# Mutating a nanobody against a thioredoxin-like protein

The surface this nanobody covers is a stretch of strand, nearby loops and the edge of a helix, with both acidic and leucine side chains. It belongs to a thioredoxin-like fold domain-containing protein from Acidobacteriota.

Target sequence, possibly one domain of the protein: MAYFSDPDARVLADRLQSLQSPVRLTFFTQSLDCESCPATKGILDGLAAASPLVTVDEHDLLLDKGLAETMGIERAPAVAVVGETDPGVRFYGAPEGYELVSLLDAILAVSANDSGLSATTRQRLVGLTEALHLQVFSTPT

Starting nanobody: EVQLVESGGGLVQAGESLRLSCAASGSIFGIRNMGWYRQPPGKQREGVAAISSAGVTIYAESVKGRFAISKANAKNTVYLQMNSLRPEDTAVYYCKVVTRRPTYWGQGTQVTVSS

Folding the sequences together gives this model.
Amino acid sequence: MAYFSDPDARVLADRLQSLQSPVRLTFFTQSLDCESCPATKGILDGLAAASPLVTVDEHDLLLDKGLAETMGIERAPAVAVVGETDPGVRFYGAPEGYELVSLLDAILAVSANDSGLSATTRQRLVGLTEALHLQVFSTPT
Amino acid sequence: EVQLVESGGGLVQAGESLRLSCAASGSIFGIRNMGWYRQPPGKQREGVAAISSAGVTIYAESVKGRFAISKANAKNTVYLQMNSLRPEDTAVYYCKVVTRRPTYWGQGTQVTVSS
């Protein structure tokens, strides 16, 4: 199922064409009993289709429990926005409507912060990550 | 790229068994998770069973104790042993393979369980 209108898909592709560093969308699905997981995958695949610098790295919350615990992910669907390092940005639920804008902003911010990373830059990102463990709740709009 | 070949479906009577097979070929060393989904007539596709590269298994509650997922690493093949089949197990069964990048789906194999 396509989750982007043609105008919205063009806007997203234009915005994501400005990316300078790769961004990995680490997606935790749940193979059993997850109504919103297919929609989330469709949105993430649409973002990856809009830019060669955006990739989706799919895991299962139950089958990949060790990674989920390491990343602090306790429910599905979940998306971690990861650059060269993991800044701690997490989204929960299907990122539809205004939540998609927040996800796009996170992708752009992570990509921008990865260029020319230094020890000082990594220190700032760790501090920001601890303050910004946001839960984004998806609601249809 | 990964190619999937499913086999083992068919028509059986309630209480009988079937074994489904899904052989993966191509760029197989990146496989993380393999599993089986099914789509009953007029219903959405649902997860049945899955197995990780480390051998961790999960099962839908409706099939626990009757179905067993396993893999043969030397053949890059995942199996679904389906025992004590019931008419509600009638569905198209799909193999799913998760790699680092894309997720791959088989073409599906029909399982029909008559009462």

All structures and binding changes here are computed, and none is confirmed by measurement. Residues are numbered sequentially along each chain, not by an antibody scheme. Each variant is compared with the parent sequence, the best binder design up to that point.

## 1. S52->D

Problem: What's the likely effect of S52->D?

Solution: Likely a loss in binding. In CDR2, S52 packs against target L63, while the aspartate variant cannot be placed reliably. A negative charge may be unwelcome beside a leucine and the acidic target D64. Serine stays.

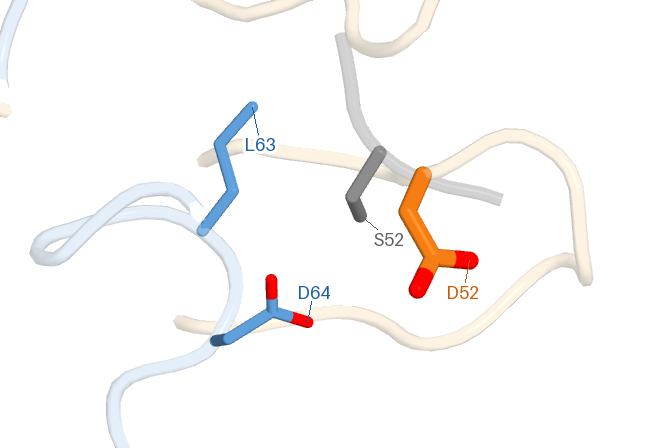
S52->D near target L63 and D64, with the old side chain gray, the new one orange and target residues blue. These views use one predicted model apiece and draw its polar contacts as dashes; a bond that most other predictions lack is treated as absent in the text.

## 2. T103->I

Problem: Does T103->I compromise recognition of the target?

Solution: Yes, recognition is predicted to suffer. T103 in CDR3 hydrogen-bonds to target E58. Isoleucine has no hydroxyl to offer the carboxylate, a plausible cause, though the variant's pose is uncertain. Threonine stays.

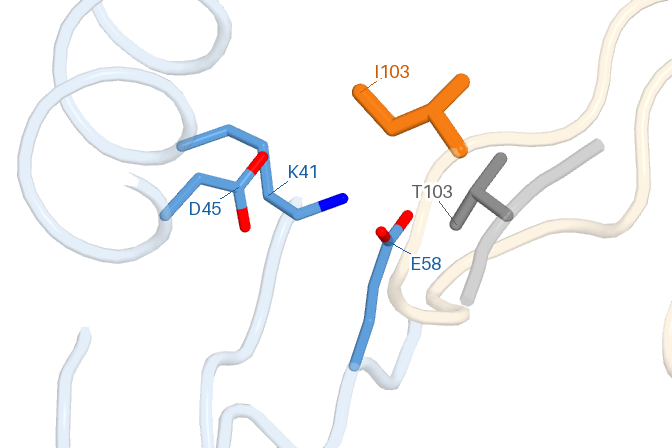
T103->I laid onto the parent's pose, with target K41, D45 and E58.

## 3. N33->T

Problem: Is N33->T an upgrade over the parent sequence for binding?

Solution: No, it's a large predicted downgrade, and is dropped. N33 in CDR1 packs on target L63 and hydrogen-bonds to target D64. Shorter, branched threonine may fit poorly here, but there is no trustworthy pose to check.

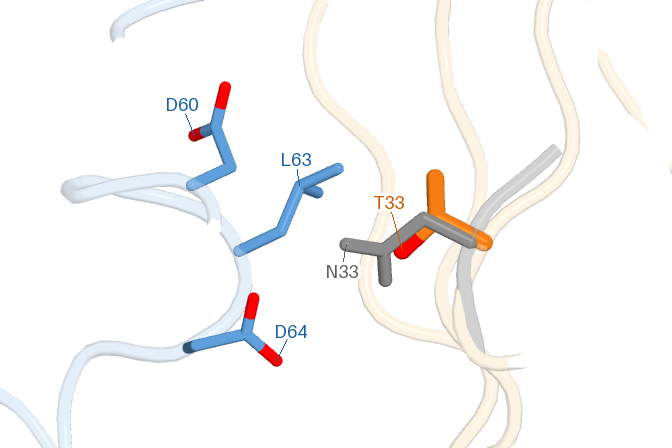
N33->T laid onto the parent's pose, with target D60, L63 and D64.

## 4. R101->G

Problem: What's the binding verdict on R101->G?

Solution: Favorable: much stronger predicted binding. This CDR3 position only grazes target V56 before and after, so contacts don't explain the gain. Glycine may let the loop bend more comfortably. R101->G joins the parent sequence.

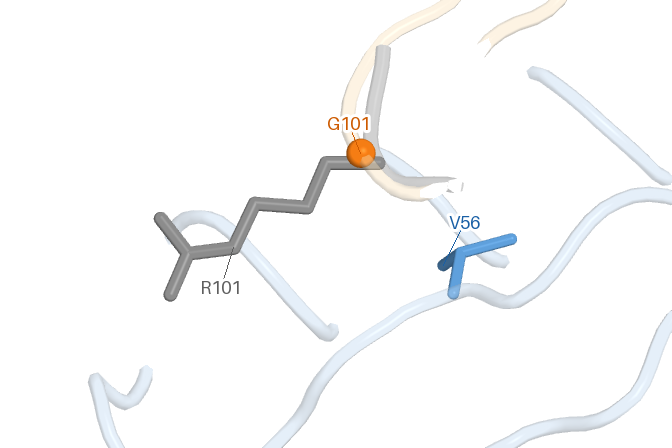
R101->G with target V56.

## 5. R100->M

Problem: What verdict would you give R100->M for binding the target?

Solution: Unfavorable; predicted binding goes down. R100 in CDR3 brushes target V56 and D57, and methionine brushes only D57. Such faint contacts say little, though a positive charge may help near this acidic strand. Arginine stays.

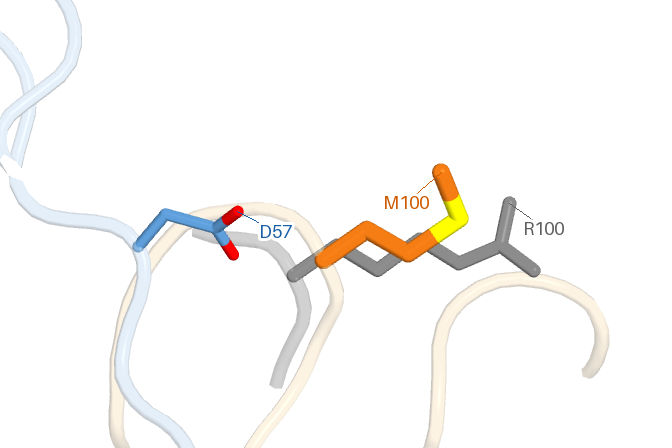
R100->M with target D57.

## 6. N33->T

Problem: What's the likely effect of N33->T now that the parent sequence carries G101?

Solution: Likely a large loss in binding again. N33 still contacts target L63 and D64, and the threonine variant again has no dependable pose. The change in CDR3 does not rescue this CDR1 mutation, so asparagine stays.

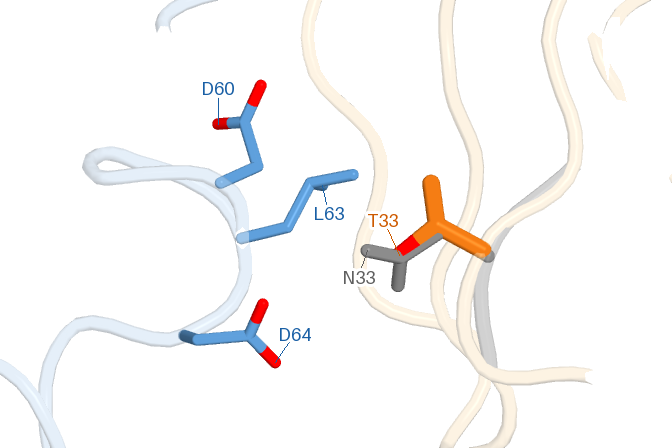
N33->T laid onto the parent's pose, with target D60, L63 and D64.

## 7. Y59->H

Problem: Does Y59->H compromise recognition of the target?

Solution: No, predicted recognition improves. Both rings make only glancing contact with target L32 from CDR2, and binder N33 even loses its hydrogen bond to target D64. The contacts leave the gain unexplained. Y59->H is carried forward.

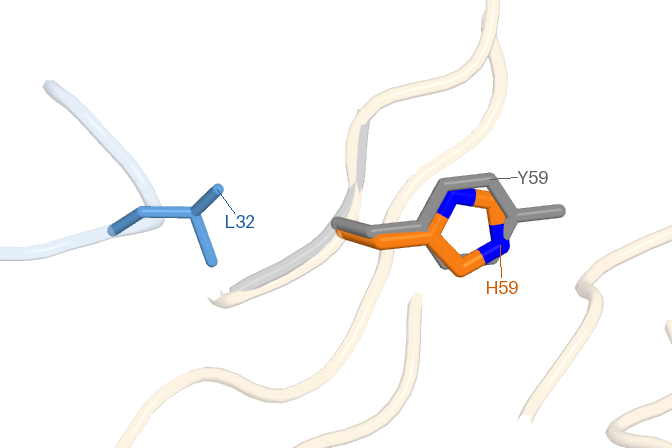
Y59->H with target L32.

## 8. A50->Y

Problem: Is A50->Y an upgrade over the parent sequence for binding?

Solution: No, it's a steep predicted downgrade. A50 in CDR2 lightly touches target S31 and L63. The tyrosine variant finds no convincing pose, perhaps because a large ring cannot fit where a methyl group sits. Alanine stays.

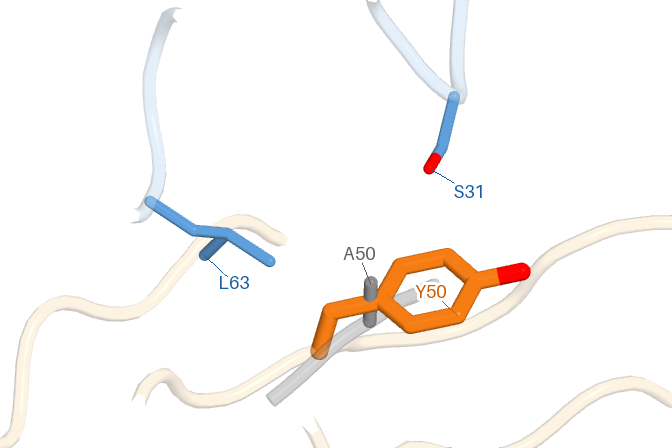
A50->Y with target S31 and L63.

## 9. N33->T

Problem: What's the binding verdict on N33->T with both G101 and H59 in the binder?

Solution: Unfavorable: much weaker predicted binding. Threonine packs on target L63 just as asparagine does, and binder R32 gains a hydrogen bond to target H59. This parent already lacks the bond to target D64, so that bond cannot explain all the losses at position 33. Threonine's branching may instead disturb CDR1. Asparagine stays.

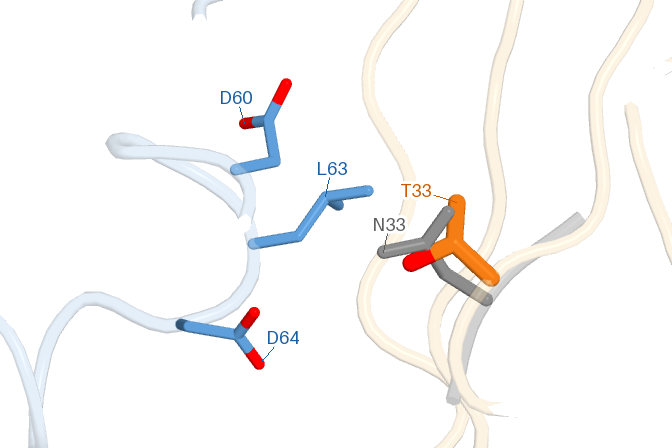
N33->T with target D60, L63 and D64.

## 10. S52->I

Problem: What verdict would you give S52->I for binding the target?

Solution: Unfavorable; predicted binding falls sharply. Serine packs on target L63, and isoleucine might seem a natural partner for leucine, yet the variant's placement is unreliable. Its branched, nonpolar bulk may crowd the target loop. Serine stays.

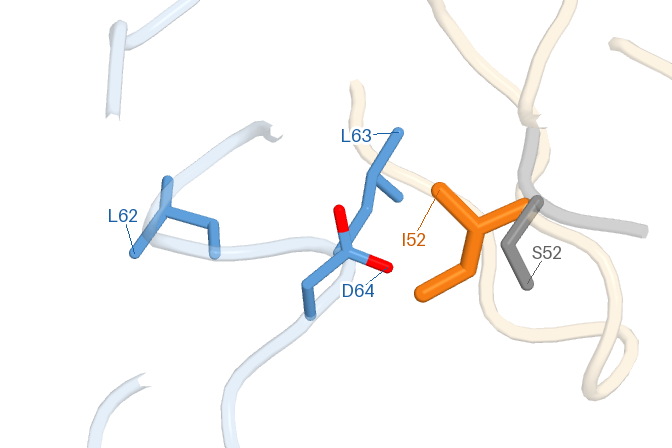
S52->I laid onto the parent's pose, with target L62, L63 and D64.

## 11. G101->N

Problem: What's the likely effect of G101->N?

Solution: Likely a large loss in binding. Glycine grazes target V56, whereas asparagine hydrogen-bonds to target D45 and the pose shifts. Binder N33 regains its bond to target D64, binder T99 packs on target E58, and binder Y37 switches its hydrogen bond to the backbone of target S31.

Meanwhile, binder R32 loses its salt bridge to target D57 and its packing on target H59, which may outweigh the new contacts. Glycine, predicted to beat both arginine and asparagine here, stays.

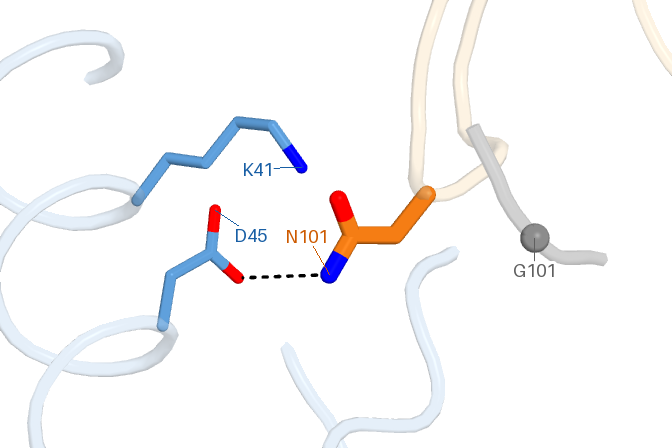
G101->N with target K41 and D45, the old binder laid onto the new pose.

## 12. R32->P

Problem: Does R32->P compromise recognition of the target?

Solution: Yes, severely, according to the prediction. From CDR1, R32 forms a salt bridge with target D57, hydrogen-bonds to the backbone of target E58 and packs on target H59. Proline, short and without a hydrogen-bond donor, holds no lasting contact. Binder N33 recovers its bond to target D64, apparently too little to compensate. Arginine stays.

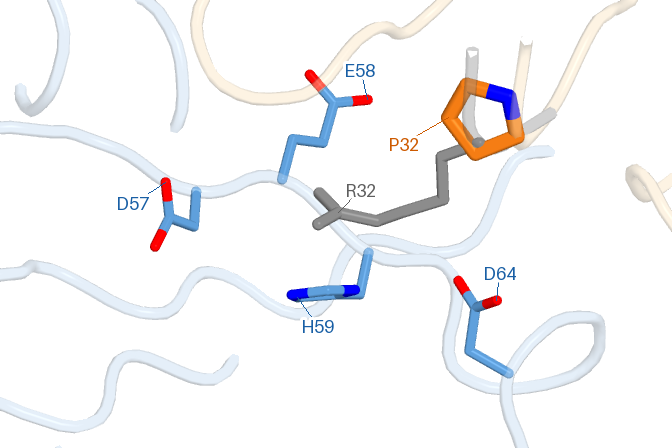
R32->P with target D57, E58, H59 and D64.

## 13. I58->R

Problem: Is I58->R an upgrade over the parent sequence for binding?

Solution: No, it's a major predicted downgrade. I58 in CDR2 nestles against target L32, L62 and L63. Burying a charge among these leucines is probably costly, though the variant's pose is too uncertain to show it. Isoleucine stays.

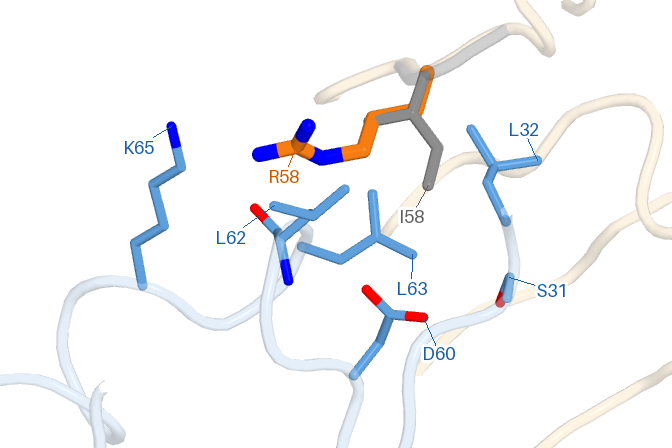
I58->R laid onto the parent's pose, with target S31, L32, D60, L62, L63 and K65.

## 14. S52->N

Problem: What's the binding verdict on S52->N?

Solution: Favorable: stronger predicted binding. Asparagine keeps serine's packing on target L63 and adds a hydrogen bond to that residue's backbone. Its neutral amide can donate a hydrogen bond, unlike the side chains of aspartate and isoleucine, which may explain their different outcomes. S52->N enters the parent sequence.

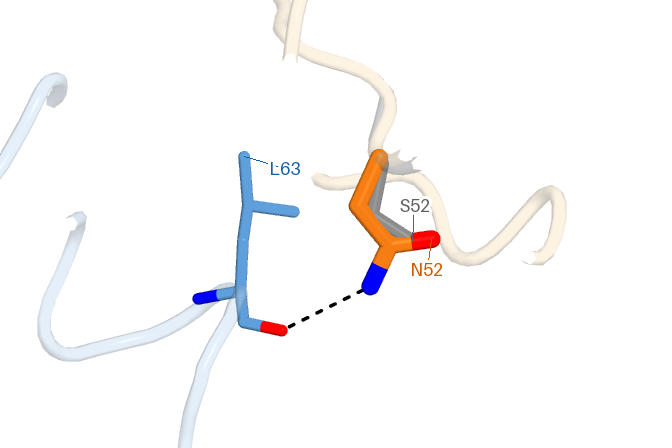
S52->N with target L63.

## 15. I51->W

Problem: What verdict would you give I51->W for binding the target?

Solution: Unfavorable; predicted binding drops steeply. I51 in CDR2 scarcely reaches target L63, and the tryptophan variant has no reliable pose. This position usually faces into a nanobody's core, so the large ring may distort CDR2. Isoleucine stays.

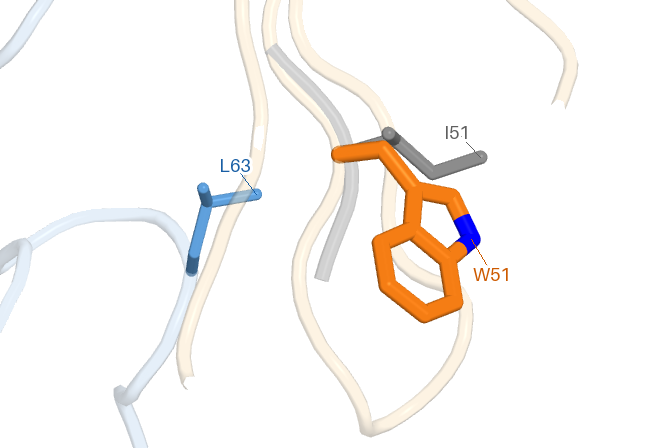
I51->W laid onto the parent's pose, with target L63.

## 16. R32->N

Problem: What's the likely effect of R32->N?

Solution: Likely a loss in binding. Asparagine still packs on target H59 and bonds to the backbone of target E58. However, the hydrogen bond to target H59 disappears, and the salt bridge to target D57 becomes an ordinary hydrogen bond. The retained contacts may explain why it fares less badly than proline. Arginine stays.

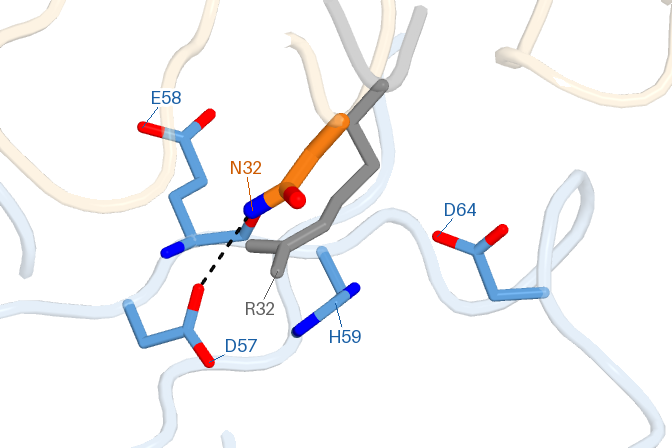
R32->N with target D57, E58, H59 and D64.

## The resulting design

The best design carries S52->N + Y59->H + R101->G. It is predicted to bind far better than the starting nanobody, with moderate confidence in the modelled interface.

Final sequence: EVQLVESGGGLVQAGESLRLSCAASGSIFGIRNMGWYRQPPGKQREGVAAINSAGVTIHAESVKGRFAISKANAKNTVYLQMNSLRPEDTAVYYCKVVTRGPTYWGQGTQVTVSS

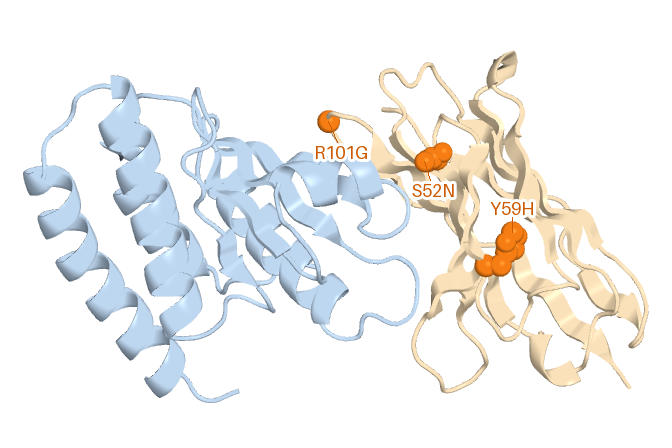
The final complex, with the target pale blue, the binder pale orange and the side chains that differ from the start as orange spheres.

## What this target wants

Along the target's acidic strand, the predictions favor positive charges and hydrogen-bond donors. Binder R32 engages target D57, E58 and H59, and binder T103 hydrogen-bonds to target E58 and K41. Binder K96 forms a salt bridge with target E58 and binder V98 packs against it, though neither is varied here.

At the target's leucine-rich loops, the predictions favor hydrophobic isoleucine at binder position 58, asparagine at 33 and 52, and a small residue at 50. Framework Y37, also untested, contacts target S31. At the margins, the binder fares better with histidine at 59, arginine at 100 and glycine at 101, for reasons the contacts leave unclear.

The predictions argue against removing the binder's charge at 32 or its hydroxyl at 103, adding charge at 52 or 58, placing large rings at 50 or 51, and using threonine at 33 or isoleucine at 52. They also disfavor gaining a new hydrogen bond at the cost of binder R32's hold on the target strand.